Nanobody replacements against a DUF2835 family protein

An arginine stands on a helix of the target, a DUF2835 family protein from Gammaproteobacteria, about one turn from a glutamate. These opposite charges lie near a loop and a set of strands that complete the site. Every structure and every verdict on binding here comes from computation, with no experiment behind it.

Target sequence: MSNPGPAVSSIDVRLSIPAQEYLRLYQSGVANVSAVAVDGRRVQFPSRALRPFVTHQGVVGMFRLYLDEDNRLVNLVRV

Starting nanobody: QVQLQESGGGLVQPGGSLTLSCAASGYTDSIIVMGWFRQAPGKENEGVAAIDSENGFTTYADSVKGRFTISRDNAKDTVYLRMNSLKPEDTAIYYCASFSYDRSTNTITLYWGQGTQVTVSS

Predicted starting complex, target first:
Amino acid sequence: MSNPGPAVSSIDVRLSIPAQEYLRLYQSGVANVSAVAVDGRRVQFPSRALRPFVTHQGVVGMFRLYLDEDNRLVNLVRV
Amino acid sequence: QVQLQESGGGLVQPGGSLTLSCAASGYTDSIIVMGWFRQAPGKENEGVAAIDSENGFTTYADSVKGRFTISRDNAKDTVYLRMNSLKPEDTAIYYCASFSYDRSTNTITLYWGQGTQVTVSS
Repeated sequence: MSNPGPAVSSIDVRLSIPAQEYLRLYQSGVANVSAVAVDGRRVQFPSRALRPFVTHQGVVGMFRLYLDEDNRLVNLVRV
Repeated sequence: QVQLQESGGGLVQPGGSLTLSCAASGYTDSIIVMGWFRQAPGKENEGVAAIDSENGFTTYADSVKGRFTISRDNAKDTVYLRMNSLKPEDTAIYYCASFSYDRSTNTITLYWGQGTQVTVSS
């Protein structure tokens, strides 16, 4: 699997994962998150990409996924 | 796929009460958490309450503790959010959300409802 290329598109998703559920899912080895974006598309991305955004309240907010031409995740930011 | 339908929103005076419900349909056997989130105009999405389908453990945002109660029916397909002592700052669109886990793909899948408006105004 090659590394992602430069970002060419983005998609916004709303997430709200309570802290104790995030911890349980992380400890169980969950690899992927699948969510419905604001525009209605379903997206799947690596769960580890959320790690920088974990707080005592979990992972909560609106996030922007930047994708390359092959729809691979280039970057994920809170917006 | 899971579909979530909220109901019970409306206009209420400060100090009043409302109960929201969220019915899940479709493939619900793998749902592990159901809960509520809200978004007020100009504000970020805020988790409100959640309930674990296996052990019944509940969580609440600090801003609603003691005023809101999440519960679910015996079939575990419907969750309720009983909201008491409502304040103007509780005004928001309330969304039902759920998490399911597929061990074969090692993936959690998040589902959201369409939202129901709650307005607390004198």

Numbering runs sequentially along each chain. At the start, the binder's CDR2 faces the target's Glu21 and Arg24, while CDR3 pairs backbone to backbone with target residues 31, 32 and 34. Each candidate carries replacements in the binder and is compared with the incumbent, the best design so far.

The first candidate, Tyr111→Leu in CDR3, is predicted to impair binding greatly. The tyrosine only grazes the target's Arg42, and the variant cannot be placed reliably, so contacts do not explain the loss.

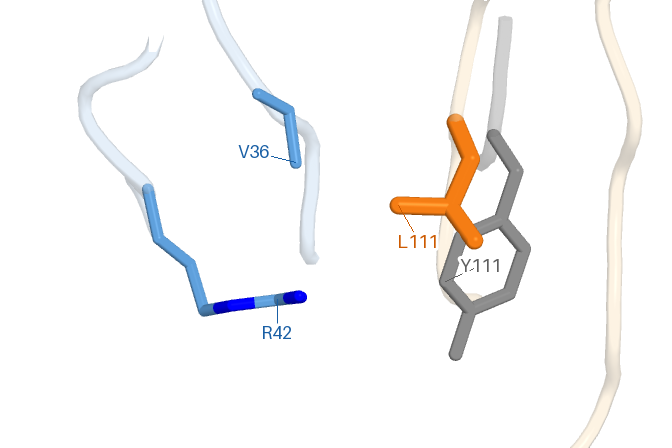
Tyr111→Leu near target Val36 and Arg42, with the old side chain gray, the new one orange and target residues blue. Only one of the repeated predictions is pictured each time, with dashes for its possible hydrogen bonds; the text goes by what most predictions agree on, which may be fewer bonds.

Asp52→Glu and Phe57→Leu in CDR2, together with Tyr111→Trp, are predicted to impair binding. In the incumbent, Asp52 forms a salt bridge with the target's Arg24 but also lies near its like-charged Glu21, and Phe57 rests on its Gln20. The variant's pose is uncertain, and no single replacement can be blamed.

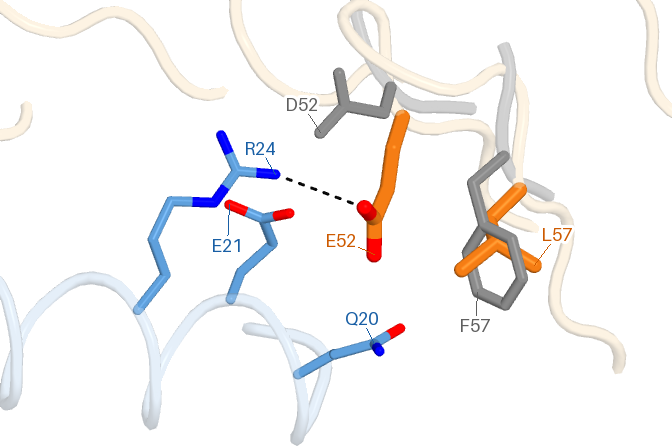
Asp52→Glu and Phe57→Leu with target Gln20, Glu21 and Arg24.

With Asn106→Arg in CDR3, binding is predicted to suffer badly. The asparagine hydrogen-bonds to the backbone of target Gly29, touches Val30 and pairs its main chain with Ala31 and Asn32. No dependable pose shows what the longer, charged arginine does instead.

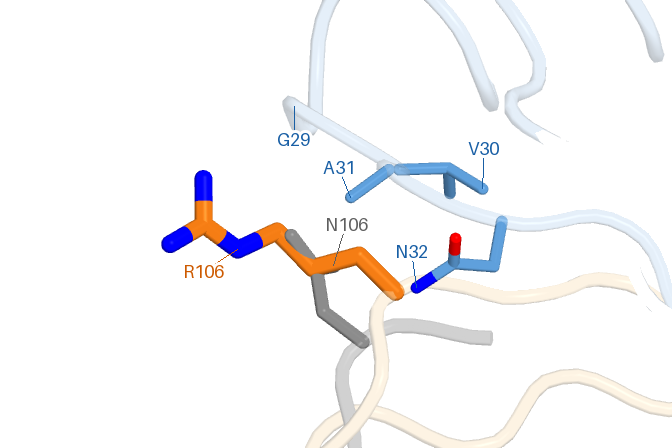
Asn106→Arg laid onto the incumbent's pose, with target Gly29, Val30, Ala31 and Asn32.

Combining Asn106→Ser, Thr107→Arg and Leu110→His is predicted to impair binding severely. All sit in the paired stretch of CDR3, where Thr107 meets target Asn32 and Leu110 lies against target Ile17 and Ala35. Polar histidine may suit that nonpolar patch poorly, but the pose is unresolved and the effects cannot be separated.

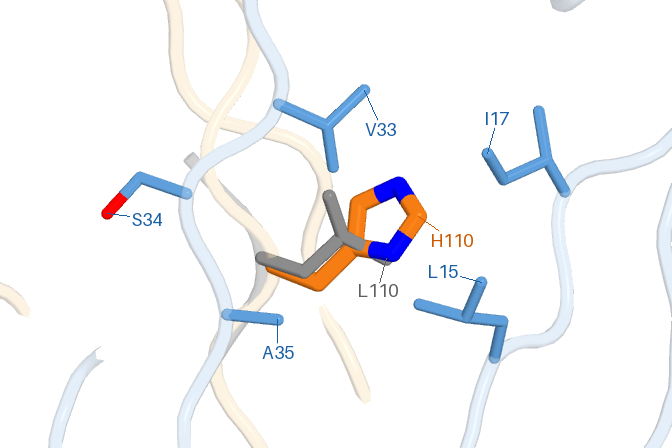
Leu110→His laid onto the incumbent's pose, with target Leu15, Ile17, Val33, Ser34 and Ala35.

Next, Val33→Pro in CDR1, Phe57→Gly and Leu110→Thr are predicted to impair binding. The original side chains touch the target at Glu21, Gln20 and the Ile17 patch, respectively. Lost packing or altered backbone flexibility could be responsible, though again there is no trustworthy pose.

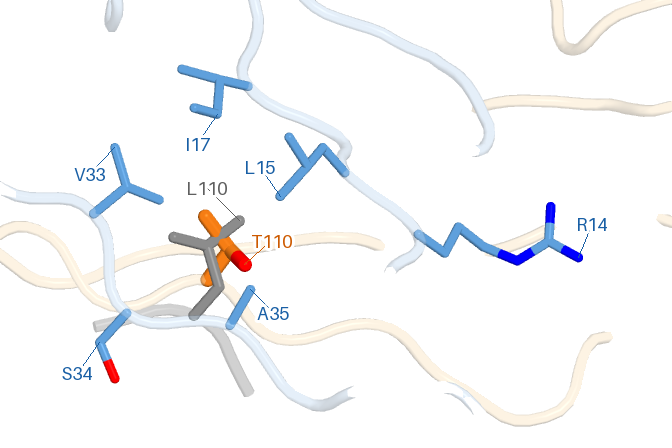
Leu110→Thr with target Arg14, Leu15, Ile17, Val33, Ser34 and Ala35.

Phe99→Leu in CDR3 is predicted to impair binding sharply. The ring covers the target's Ile17 and Pro18, and the smaller leucine yields no reliable complex to compare. The starting design remains the incumbent.

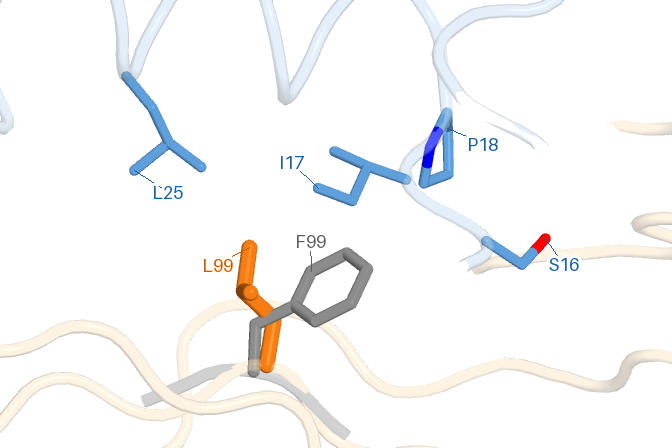
Phe99→Leu laid onto the incumbent's pose, with target Ser16, Ile17, Pro18 and Leu25.

A candidate with Asn106→Arg, Leu110→Phe and Tyr111→Leu is predicted to improve binding and becomes the incumbent. Phe110 lies across target Arg14, Leu15 and Ser16, where leucine met Ile17 and Ala35, and keeps the backbone pairing with Ser34. Arg106 stays paired with target Ala31 and Asn32, Leu111 brushes target Val36, and framework Asn45 leaves target Arg14. The replacements at 106 and 111 each fared badly alone, so the ring may be what accommodates them, but this candidate does not isolate it.

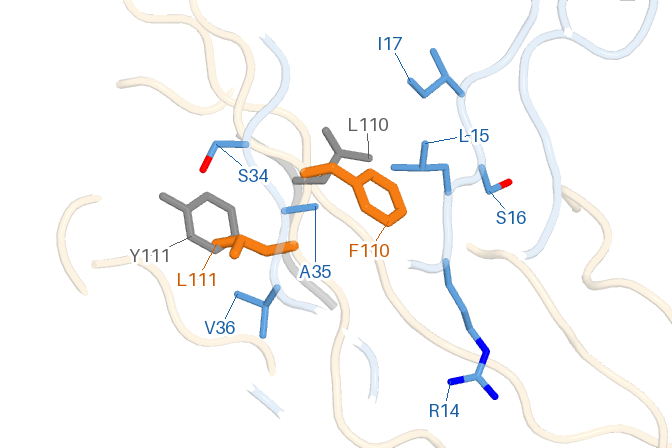
Leu110→Phe and Tyr111→Leu with target Arg14 through Ile17 and Ser34 through Val36.

For Asp52→Ile, Phe57→Tyr and Phe110→Ile, the prediction is much weaker binding. Ile52 gives up the salt bridge to target Arg24, and Tyr57 finds no lasting partner. Ile110 touches target Leu15 and Ile17 but leaves Arg14 and Ser16. Losing either the charge pair or the ring could matter.

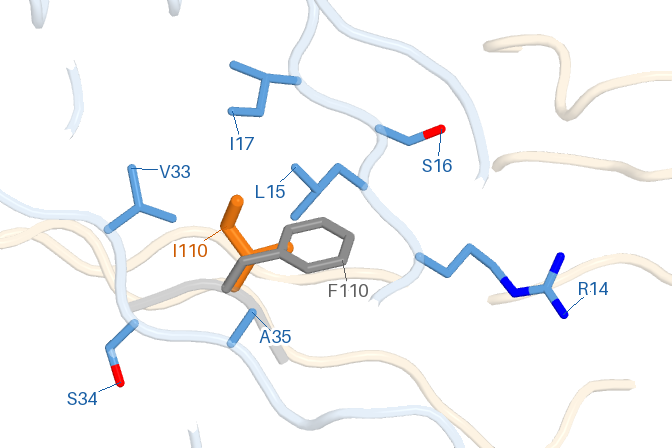
Phe110→Ile with target Arg14 through Ile17 and Val33 through Ala35.

On its own, Asp52→Leu is predicted to impair binding greatly. Leucine leans on target Glu21, removing the repulsion there but also the bridge to Arg24. The binder's Thr59 leaves target Gln20, while its Tyr101 gains target Leu25. A nonpolar group is probably a poor neighbor for charges that need partners or water.

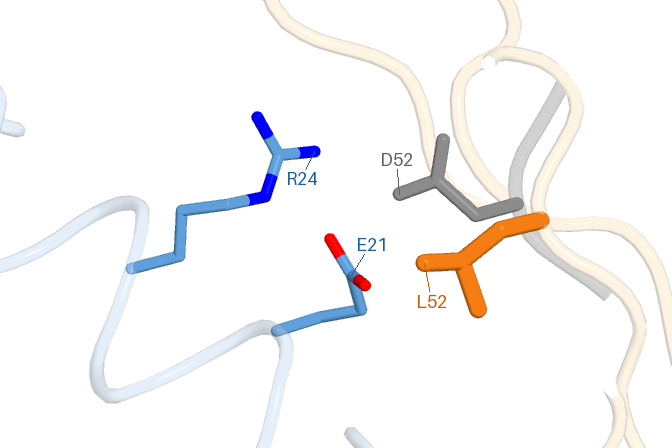
Asp52→Leu with target Glu21 and Arg24.

Ile108→Leu in CDR3 is predicted to leave binding about the same, and it is not kept. Isoleucine touches the target's Leu25, Val30 and Val33. Leucine retains only Leu25 among these, but preserves the main-chain bonds to Asn32 and Ser34, which apparently suffices for a side chain of this size.

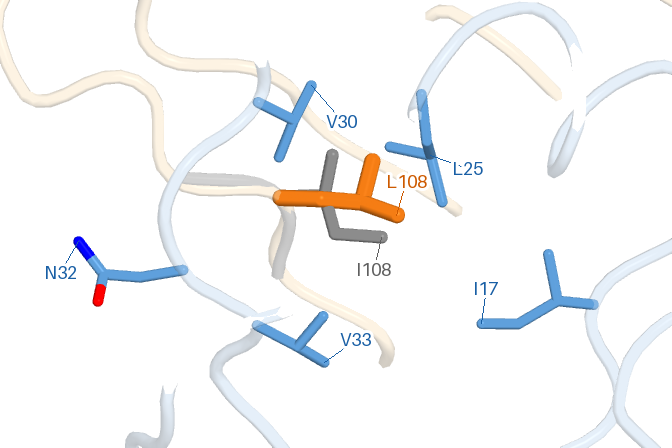
Ile108→Leu with target Ile17, Leu25, Val30, Asn32 and Val33.

At the same position, Ile108→Phe is predicted to impair binding. The ring reaches target Leu25 and Val30 and keeps the backbone pairing. It misses target Val33, but so does leucine, which makes bulk or shape the likelier problem.

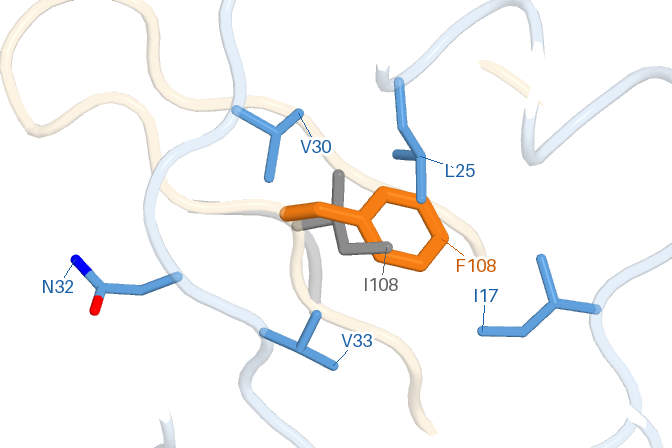
Ile108→Phe with target Ile17, Leu25, Val30, Asn32 and Val33.

Reversing a charge, Asp52→Arg is predicted to improve binding and is carried forward. The salt bridge switches from target Arg24 to Glu21, and the new arginine lies along Arg24 despite their like charges. Its length may let it reach the glutamate while adding packing that the short aspartate lacks.

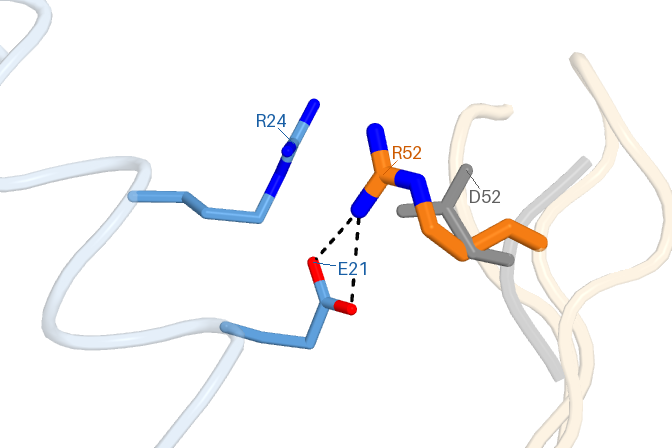
Asp52→Arg with target Glu21 and Arg24.

Phe110→Leu, which restores the starting residue, is predicted to impair binding. The side chain moves from target Leu15 and Ser16 to Ile17 and Val33. Framework hydrogen bonds also disappear, from Gln39 to target Arg14 and from Trp112 to the backbone of target Val36. This isolates the ring's value in this background and suggests that it helps seat the framework.

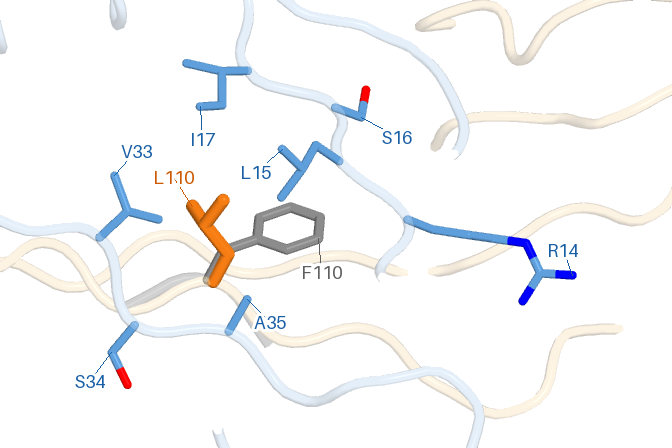
Phe110→Leu with target Arg14 through Ile17 and Val33 through Ala35.

Predicted binding is essentially unchanged by Phe57→Tyr, so the incumbent stays. Phe57 has no persistent target contact at this stage, and tyrosine merely skims target Gln20. The added hydroxyl seems to find little to do.

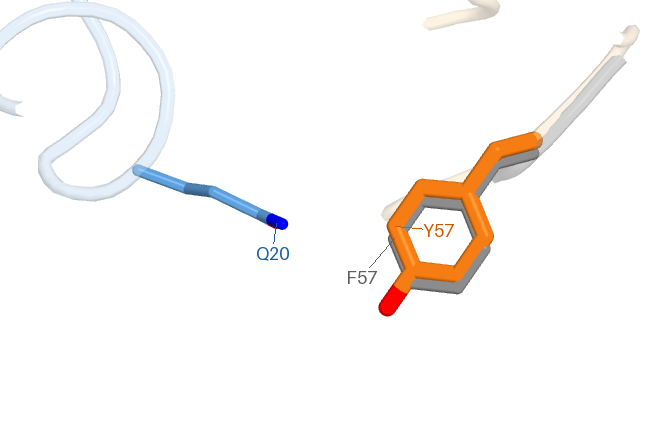
Phe57→Tyr with target Gln20.

The replacement Arg106→Val is predicted to impair binding. Valine keeps the main-chain pairing and touches target Val30 and Ala31, but it cannot supply arginine's side-chain hydrogen bond to the backbone of target Gly29. That bond, which the original asparagine also makes, may be worth more than nonpolar contact here.

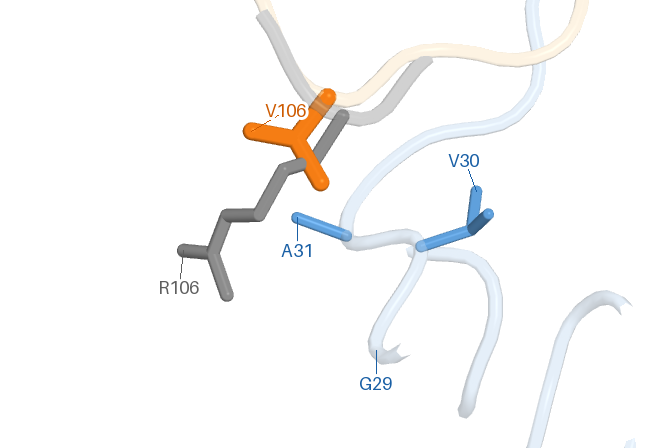
Arg106→Val with target Gly29, Val30 and Ala31.

Together, Ile32→Trp in CDR1, Tyr101→Leu in CDR3 and Phe110→Ile are predicted to impair binding. Trp32 adds target Arg24 to the existing contact with Leu25, while Leu101 nearly loses target Val30. Ile110 shifts from target Leu15 and Ser16 to Ile17 and Val33, and the binder's Trp112 trades its bond to the target backbone at Val36 for one at Arg14. The shift resembles that of Leu110, though the cost cannot be assigned to one replacement.

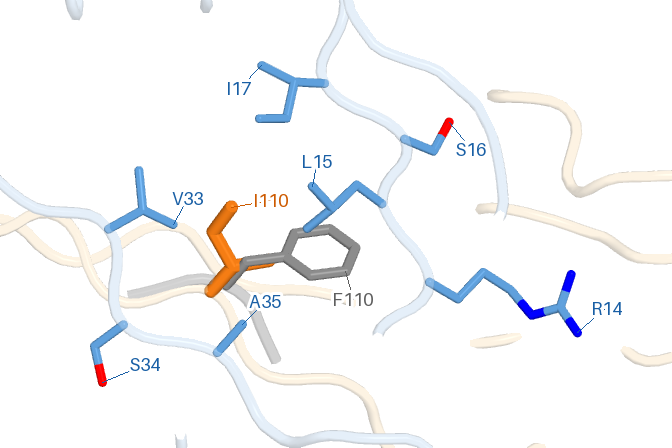
Phe110→Ile with target Arg14 through Ile17 and Val33 through Ala35.

Tried on the present incumbent, Phe99→Leu is predicted to improve binding greatly and is kept. Leucine holds target Ile17 while releasing Pro18 and Glu21. Meanwhile, the binder's Phe57 regains target Gln20 and its Phe110 regains target Arg14. The same replacement fared very badly in the starting design, so its value depends on the other changes. Perhaps, with Phe110 and Arg52 now present, a smaller residue lets the surfaces settle together.

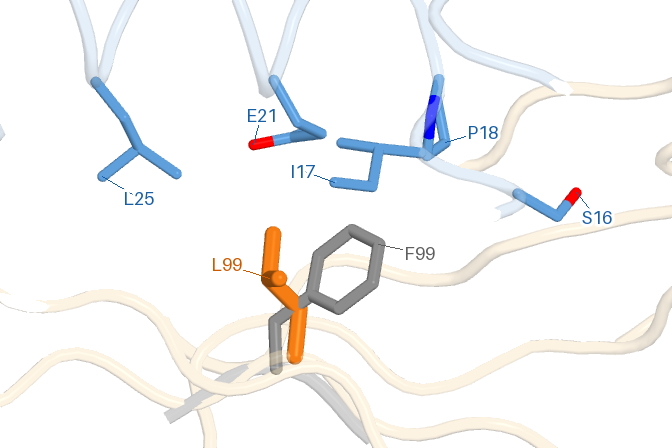
Phe99→Leu with target Ser16, Ile17, Pro18, Glu21 and Leu25.

Phe110→Asn is predicted to impair binding heavily. Asparagine still touches target Leu15 and Ser16 and adds a hydrogen bond to the Ser16 backbone, but it loses Arg14. The binder's Gln39 and Trp112 forfeit their hydrogen bonds, and its Phe57 leaves target Gln20. A new polar bond apparently cannot replace the ring's broad surface.

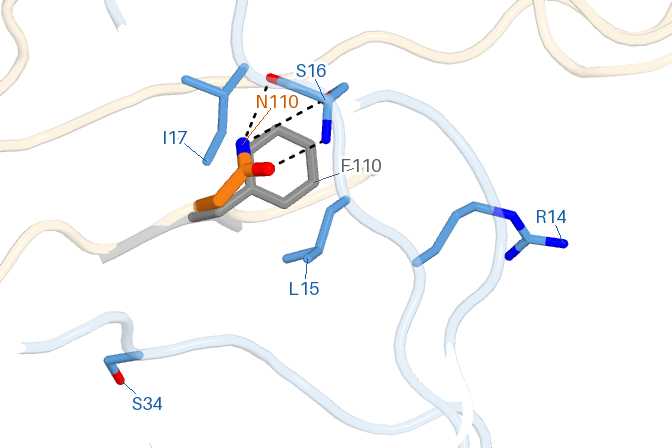
Phe110→Asn with target Arg14, Leu15, Ser16, Ile17 and Ser34.

The best design overall carries Asp52→Arg, Phe99→Leu, Asn106→Arg, Leu110→Phe and Tyr111→Leu. It is predicted to bind far better than the start, and its interface is modelled with confidence.

Final nanobody: QVQLQESGGGLVQPGGSLTLSCAASGYTDSIIVMGWFRQAPGKENEGVAAIRSENGFTTYADSVKGRFTISRDNAKDTVYLRMNSLKPEDTAIYYCASLSYDRSTRTITFLWGQGTQVTVSS

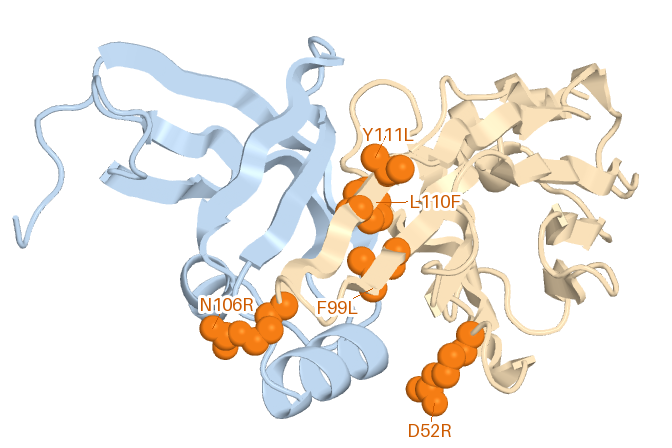
The final complex, with the target pale blue, the binder pale orange and side chains that differ from the start as orange spheres.

The predictions favor a CDR3 whose positions 106, 108 and 110 pair with the target backbone at Ala31, Asn32 and Ser34. Position 106 does best with a donor for the backbone of target Gly29, a role arginine fills in the company of Phe110 and Leu111. Position 108 suits isoleucine or leucine against target Leu25. Position 110 favors phenylalanine across target Arg14, Leu15 and Ser16, with framework Gln39 and Trp112 hydrogen-bonded nearby.

On the helix side, the predictions favor a charge at binder position 52, preferably arginine bridging to target Glu21. Leucine at 99, against target Ile17, is favored only in the background that already holds the other retained replacements, and position 57 accepted either phenylalanine or tyrosine where compared alone. The choices to avoid are nonpolar residues at 52 or 106, a bulky ring at 108, and smaller aliphatic or polar residues at 110.